The target is the outer-membrane lipoprotein LolB from Francisella tularensis subsp. holarctica.

Target sequence: CATTQTNVTAITTKTVFNQETTYHNLLKLKKWQANGFIGIIYDNQAESANYTYLQDGDNFSIKLYGPLGIGSIEIKGDTNSVSLANSKGQKLTAKDAKTLMLEQLGWYVPVEGLKYWIKAIAIPNIRQTSELNTNNLLSKLSQNGWSISYSNYQLVDSKYPLPTKIRMSRDNLTLKIVIKSWQI

Starting nanobody, numbered sequentially along the chain: QVQLQESGGGLVQPGGSLRLSCAASGRTGSVNAMGWFRQAPGKGREFVASIRRVRGTTDYTDSVKGRFTISRDNAKNTMYLQMNNLKPEDTATYYCARRFFGIFLDDEDEYQHWGQGTQVTVSS

Structure prediction before any mutation:
Amino acid sequence: CATTQTNVTAITTKTVFNQETTYHNLLKLKKWQANGFIGIIYDNQAESANYTYLQDGDNFSIKLYGPLGIGSIEIKGDTNSVSLANSKGQKLTAKDAKTLMLEQLGWYVPVEGLKYWIKAIAIPNIRQTSELNTNNLLSKLSQNGWSISYSNYQLVDSKYPLPTKIRMSRDNLTLKIVIKSWQI
Amino acid sequence: QVQLQESGGGLVQPGGSLRLSCAASGRTGSVNAMGWFRQAPGKGREFVASIRRVRGTTDYTDSVKGRFTISRDNAKNTMYLQMNNLKPEDTATYYCARRFFGIFLDDEDEYQHWGQGTQVTVSS
Repeated sequence: CATTQTNVTAITTKTVFNQETTYHNLLKLKKWQANGFIGIIYDNQAESANYTYLQDGDNFSIKLYGPLGIGSIEIKGDTNSVSLANSKGQKLTAKDAKTLMLEQLGWYVPVEGLKYWIKAIAIPNIRQTSELNTNNLLSKLSQNGWSISYSNYQLVDSKYPLPTKIRMSRDNLTLKIVIKSWQI
Repeated sequence: QVQLQESGGGLVQPGGSLRLSCAASGRTGSVNAMGWFRQAPGKGREFVASIRRVRGTTDYTDSVKGRFTISRDNAKNTMYLQMNNLKPEDTATYYCARRFFGIFLDDEDEYQHWGQGTQVTVSS
């Protein structure tokens, strides 16, 4: 039997990526899943969770869950609406994702920007500033009031240089995202 | 791996007050909310009050609004329920509970860890 595995390799200090090619390749990546751990810090109060984040075109699903997979919620949406669902499938739906999350969770995830920022690219055609590391990959990005830092890149499927650690902040909210695996 | 221990229950006359405490010990981890539920003899367990960890948002069942106040002391890993103007219908076993994540603060199915309960009896 053949076993198929995700190809993840280290990026050496000698490798220098072309920015335009990297941006183009990552922008075209419309269907993917990221899995890992997120820390949420809001007004010096902290939570953490395991997560599974699926994106398929404009549709997304972020599942957050505790140890051993218990106590889950799912944040799900598209261009028109967002919903929050518990593990029994009971849900609330709204057009304003931030307000829904703040009211129901006490914090929020910037879902509109995150589908770009988790791949370490900026939202197209929106003002931004950035810094690059020695491999010519984003180390910092500022966009839409968010300050974002990236580290510990790996090469996924021999094509996608993707970070494994992201720190994002705006106002009194900090998100610390660890990506343990991708399915592309 | 987390233990919840309620205290502060007892016998009180109508109009009296009690303060319940819920101390958490062991590996407490990250939780989204804590709450109080109660069960009177012959009835199902019902929601009383809850408080989120982040931002401290509270919710109360209608029958206790204005009389009960939930609060927490994060440094002590302790949640409190101040119960004033107690009525005979408040007689119940009171349970504290914690959840990792959830949406509906009043839904007992969202809570994963429960204390053993403390009895509150309100009688003349």

All structures and binding outcomes here are computed predictions, not laboratory measurements.

## Step 1: Positions 30, 55 and 102

Say we put Ser30 to Ala, Arg55 to Met and Gly102 to Leu into the binder: gain, loss or no change? A large predicted loss. Originally, Ser30 hydrogen-bonds to target Ser48, Arg55 rests on target Tyr42 and Gly106, and Gly102 grazes target Ile73, Gln104 and Leu105. The mutant cannot be placed reliably, and no single mutation can be blamed.

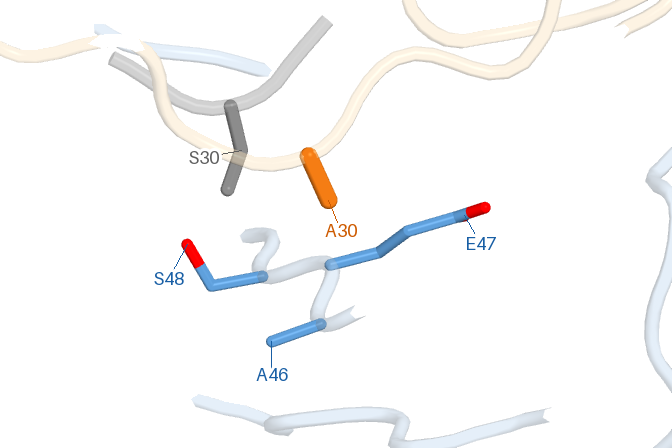
Ser30 to Ala, with the old side chain gray, the new one orange, and target Ala46, Glu47 and Ser48 blue. These views use one predicted model apiece and draw its polar contacts as dashes; some don't hold up in repeat predictions, and the text doesn't count them.

## Step 2: Glutamine at 103

Is predicted binding diminished in the Ile103 to Gln variant? Yes, sharply. In the binder's CDR3 loop, Ile103 nestles against target Leu84, Ala85, Asn86, Leu92 and Gln104. Glutamine yields no dependable complex, perhaps because its polar amide suits this partly greasy patch poorly.

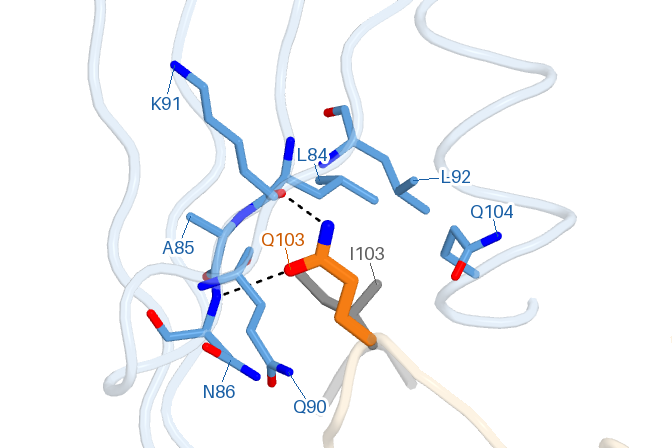
Ile103 to Gln, with target Leu84, Ala85, Asn86 and Leu92.

## Step 3: Histidine at 103

Assume Ile103 to His instead: is binding predicted to drop? Yes, far below the starting design. Where isoleucine meets target Leu84 and Leu92, histidine's placement is uncertain. Both polar replacements fare badly, suggesting that the patch prefers hydrocarbon.

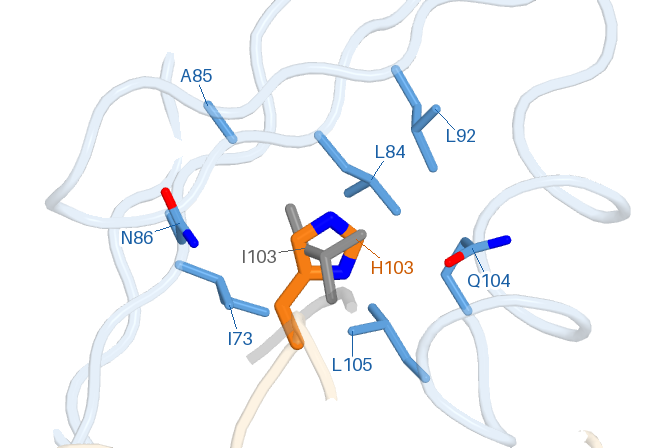
Ile103 to His, with target Ile73, Leu84, Leu92 and Leu105.

## Step 4: Histidine at 55

How does Arg55 to His, in CDR2, change affinity? It is predicted to lower it. Arginine lies against target Tyr42 and Gly106, and a shorter, stiffer ring may struggle to do the same, though the mutant's structure is too uncertain to tell.

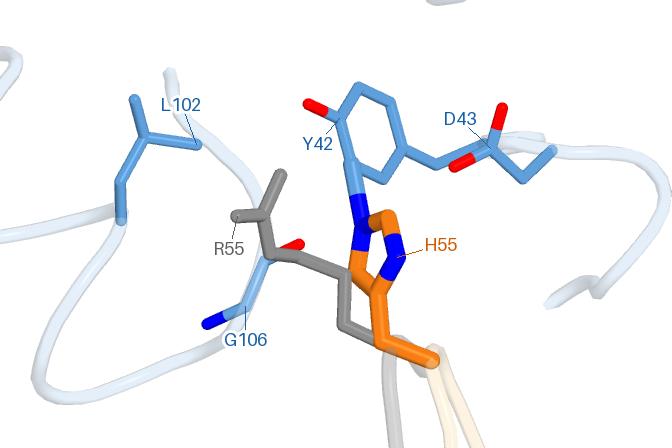
Arg55 to His, with target Tyr42, Leu102 and Gly106.

## Step 5: Threonine at 54

What's Val54 to Thr likely to do to binding? Next to nothing, by prediction. This CDR2 valine touches target Tyr42, Glu47, Gly106 and Trp107. Threonine loses the aromatic contacts but hydrogen-bonds to target Glu47 and the backbone of Leu105 and Gly106, apparently an even trade. The starting design stays.

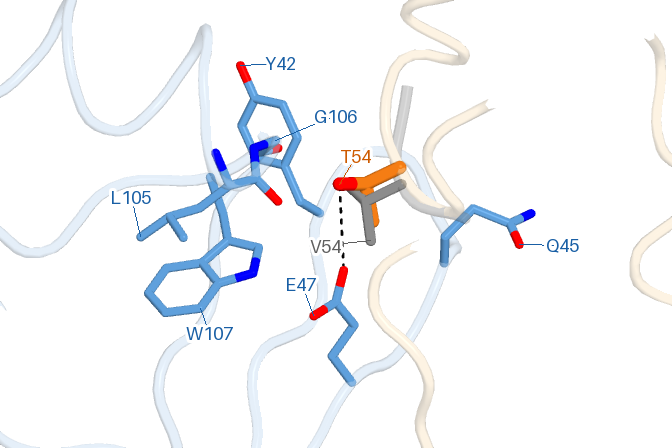
Val54 to Thr, with target Tyr42, Glu47, Leu105, Gly106 and Trp107.

## Step 6: Arginine at 57

Does computed binding rise after Thr57 to Arg? Yes, it rises. Thr57, in CDR2, has no consistent partner, while the longer arginine hydrogen-bonds to the backbone of target Glu103, so reach may be the advantage. Elsewhere, binder Phe100 picks up target Gly71, and binder Asn74 loses its hydrogen bond to target Gln45. This becomes the best design so far.

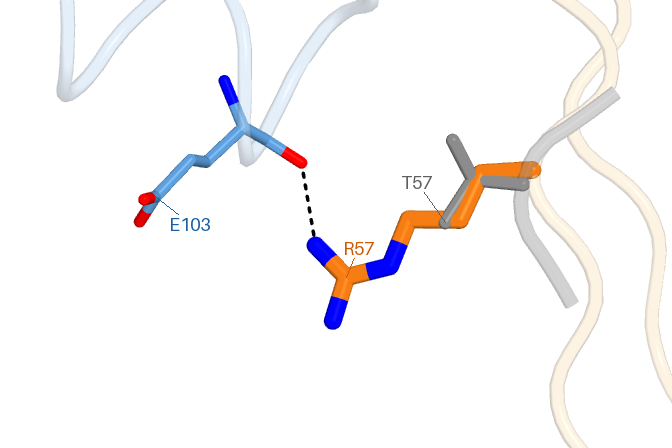
Thr57 to Arg, with target Glu103.

## Step 7: Positions 56, 100 and 104

Say we add Gly56 to Asp, Phe100 to Arg and Phe104 to Val: gain, loss or neither? A large predicted loss. Beforehand, Gly56 skims target Gln45, Phe100 covers the target loop around Pro67 and Ile70, and Phe104 meets target Gln90 and Leu92. No trustworthy arrangement emerges afterward. Removing the CDR3 rings could be costly, but so could the new charges.

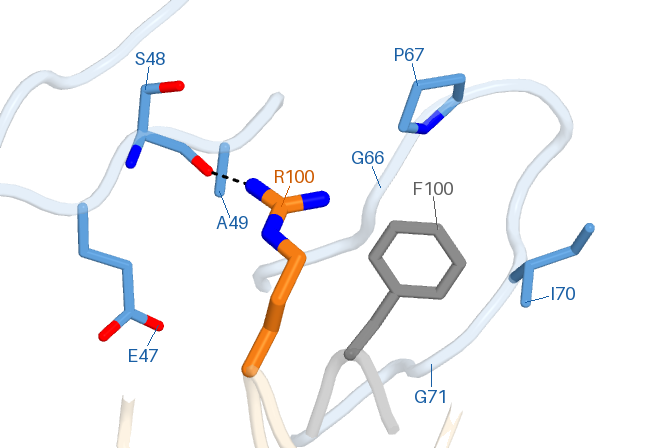
Phe100 to Arg, with target Gly66, Pro67, Ile70 and Gly71.

## Step 8: Positions 31, 57 and 101

Is modelled binding diminished by Val31 to Asn, Arg57 to Asn and Phe101 to Gln? Yes, greatly. Val31 only brushes target Glu47, but Arg57 bonds to target Glu103, and Phe101 sits among target Ala49, Leu64, Tyr65, Ile73 and Leu105. The variant has no clear docking position. An amide in that hydrophobic pocket is one possible cause.

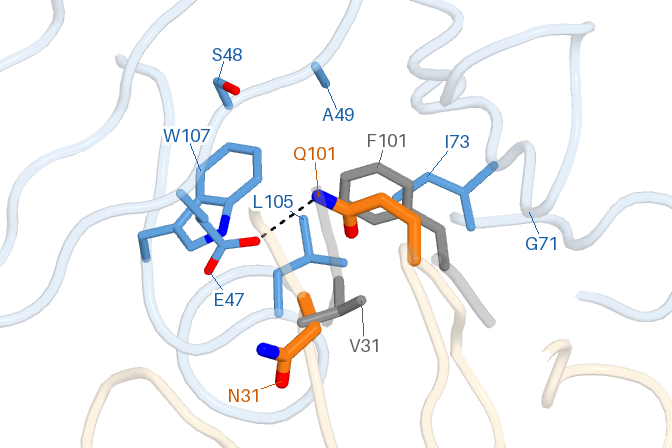
Phe101 to Gln and Val31 to Asn, with target Glu47, Ala49, Ile73 and Leu105.

## Step 9: Isoleucine at 54

Assume Val54 to Ile is introduced: is binding predicted to drop? No, it's predicted to rise. Isoleucine keeps valine's contacts with target Tyr42, Glu47 and Trp107 and extends to Ile40, Gln45, Ala46 and Gly106. The extra carbon seems to fill the space better, although binder Arg55 loses a hydrogen bond to target Tyr42. Ile54 joins Arg57 in the best design so far.

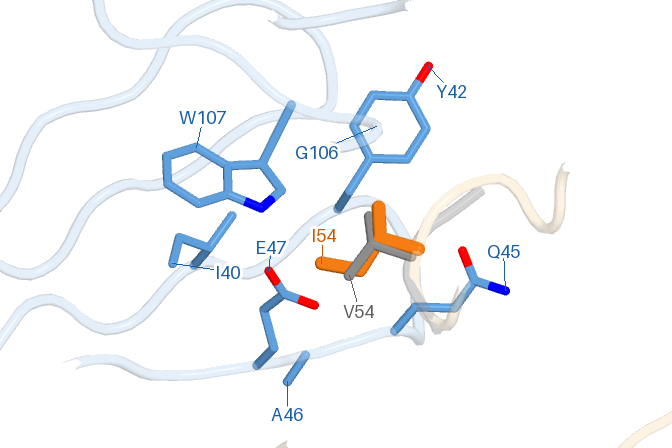
Val54 to Ile, with target Ile40, Tyr42, Glu47 and Trp107.

## Step 10: Positions 101, 103 and 109

How do Phe101 to Leu, Ile103 to Leu and Asp109 to Asn change affinity? They are predicted to raise it, and all three carry forward. Leu101 keeps target Leu64 and Ile73 but gives up Ala49, Tyr65 and a backbone hydrogen bond with Gly71. Leu103 keeps target Leu84, Ala85 and Asn86 but not Leu92. Neutral Asn109 loses aspartate's salt bridge to target Lys88.

Elsewhere, binder Asn32 gains a hydrogen bond to target Glu47 and binder Arg55 reaches target Leu102, while binder Phe100 leaves target Pro67 and Ile70. The leucines preserve CDR3's hydrophobic character, but these mixed contacts don't explain the improvement, and no one mutation earns the credit.

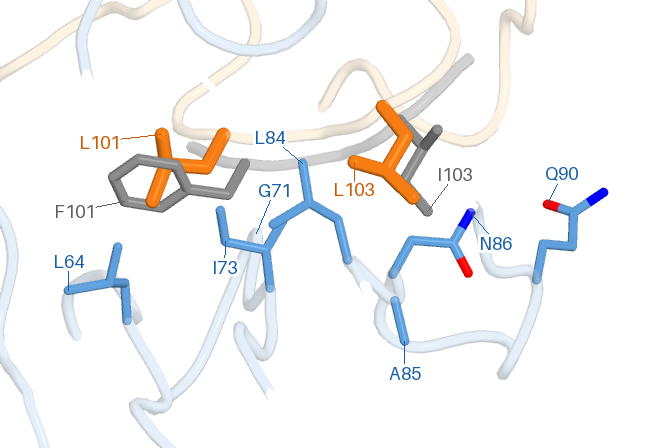
Phe101 to Leu and Ile103 to Leu, with target Leu64, Ile73, Leu84 and Asn86.

## Step 11: Positions 30, 99 and 100

What are Ser30 to Pro, Arg99 to Asp and Phe100 to Val likely to do? They are expected to weaken binding severely. Ser30 hydrogen-bonds to the backbone of target Ser48, Arg99 hardly reaches target Gln104, and Phe100 now leans on target Ala49, Tyr65 and Gly66. The new contacts are uncertain. A lost hydroxyl, a reversed charge or a missing ring could each contribute.

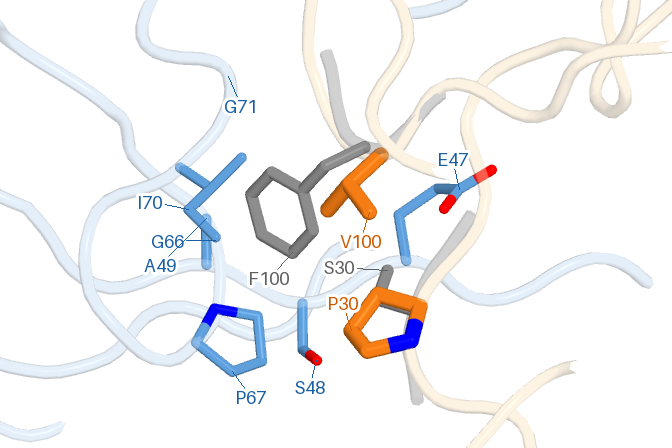
Phe100 to Val and Ser30 to Pro, with target Ser48, Ala49 and Gly66.

## Step 12: Arginine at 32

Does predicted binding rise after Asn32 to Arg? No, it falls steeply. In CDR1, Asn32 hydrogen-bonds to target Glu47 and the backbone of target Leu105. Arginine still touches Glu47 but makes neither bond, suggesting that fit matters more here than opposite charge.

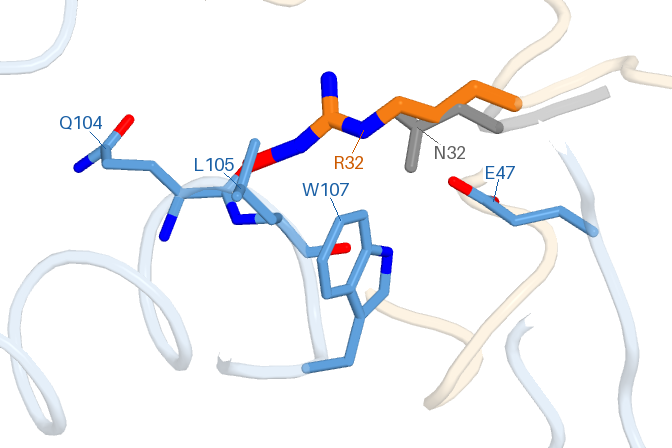
Asn32 to Arg, with target Glu47, Leu105 and Trp107.

## Step 13: Leucine at 32

Say we try Asn32 to Leu: gain, loss or no change? A large predicted loss. Leucine is close to asparagine in size and touches target Leu105, but its side chain cannot hydrogen-bond there or to target Glu47. Both replacements thus point to the value of the amide's bonds.

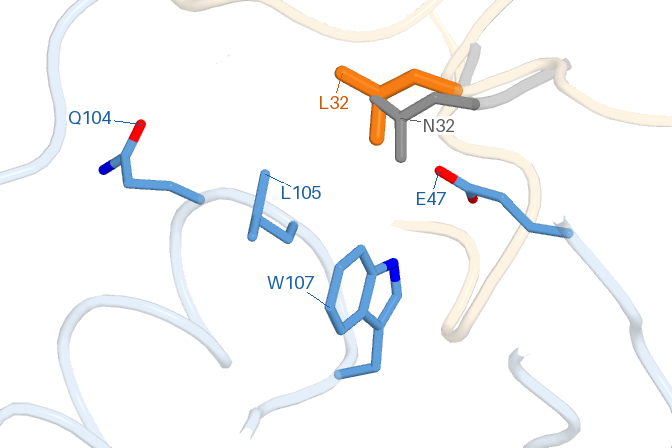
Asn32 to Leu, with target Glu47, Gln104 and Leu105.

## Step 14: Lysine at 110

Is computed binding diminished in the Glu110 to Lys variant? Yes, heavily. This CDR3 glutamate only grazes target Asn86, whereas lysine lies against target Lys88, where like charges may repel. Binder Ser30 and Asn32 also lose their hydrogen bonds to target Ser48 and Glu47, respectively.

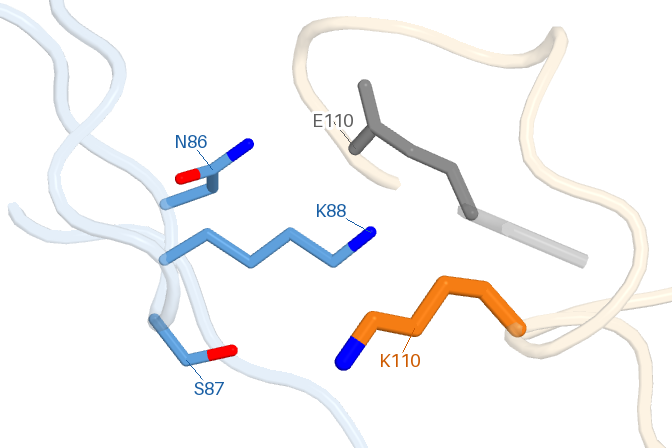
Glu110 to Lys, with target Asn86, Ser87 and Lys88.

## Step 15: Positions 30, 52 and 101

Assume Ser30 to Arg, Arg52 to Tyr and Leu101 to Tyr arrive together: is binding predicted to drop? Yes, a long way. In the best design so far, Ser30 and Arg52 bond to the target backbone at Ser48 and Glu103, respectively, and Leu101 fits against target Leu64 and Ile73. The mutant finds no convincing placement. Crowding is plausible, but the effects cannot be separated.

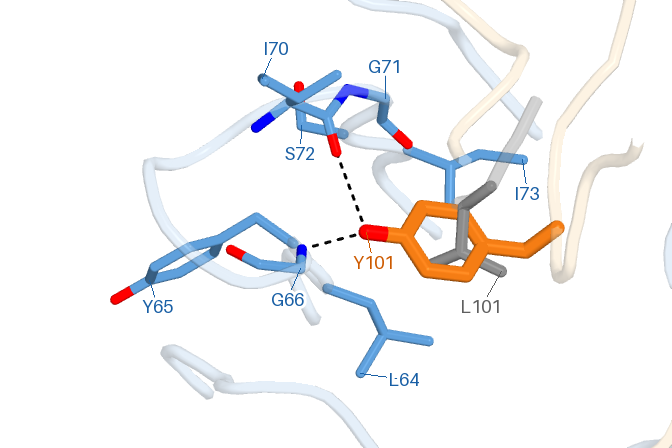
Leu101 to Tyr, with target Leu64, Tyr65 and Ile73.

## Step 16: Phenylalanine at 55

How does Arg55 to Phe change affinity? It is predicted to lower it greatly. The ring keeps arginine's contact with target Tyr42 but loses Leu102 and Gly106, and binder Asn32 parts from target Glu47. As with histidine, a ring seems a poor substitute for arginine's long, charged side chain.

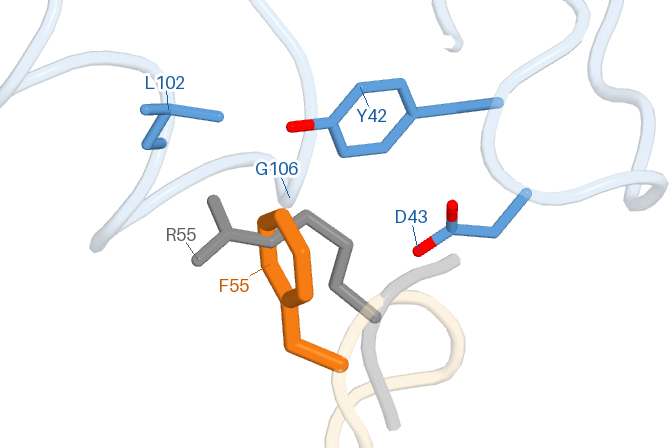
Arg55 to Phe, with target Tyr42, Leu102 and Gly106.

## The resulting design

The best design overall comes from step 10 and carries Val54 to Ile, Thr57 to Arg, Phe101 to Leu, Ile103 to Leu and Asp109 to Asn. It is predicted to bind far better than the start, with a confidently modelled interface.

Final sequence: QVQLQESGGGLVQPGGSLRLSCAASGRTGSVNAMGWFRQAPGKGREFVASIRRIRGRTDYTDSVKGRFTISRDNAKNTMYLQMNNLKPEDTATYYCARRFLGLFLDDENEYQHWGQGTQVTVSS

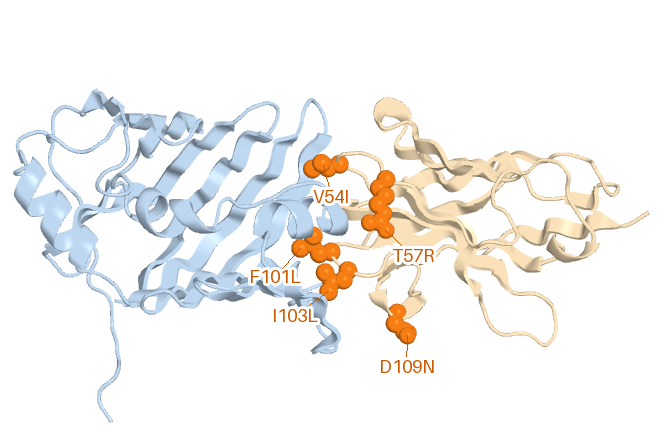
The final complex, with the target pale blue, the binder pale orange and the mutated side chains as orange spheres.

## What LolB wants from a binder

In CDR2, the predictions favor isoleucine at 54, against target Tyr42 and Trp107, and arginine at 57, reaching the backbone of target Glu103. Each helps as a single mutation. They also favor keeping arginine at 55 and, in CDR1, a hydrogen-bonding asparagine at 32.

In CDR3, they favor hydrophobic side chains: leucine at 101 against target Leu64 and Ile73, leucine or isoleucine at 103 against target Leu84, and phenylalanines at 100 and 104. The evidence for 100, 101 and 104, like that for keeping binder Ser30 and Arg52, rests on combined mutations and is less certain.

The predictions argue against polar residues at 103, rings at 55, arginine or leucine at 32, and lysine at 110, beside the target's own Lys88.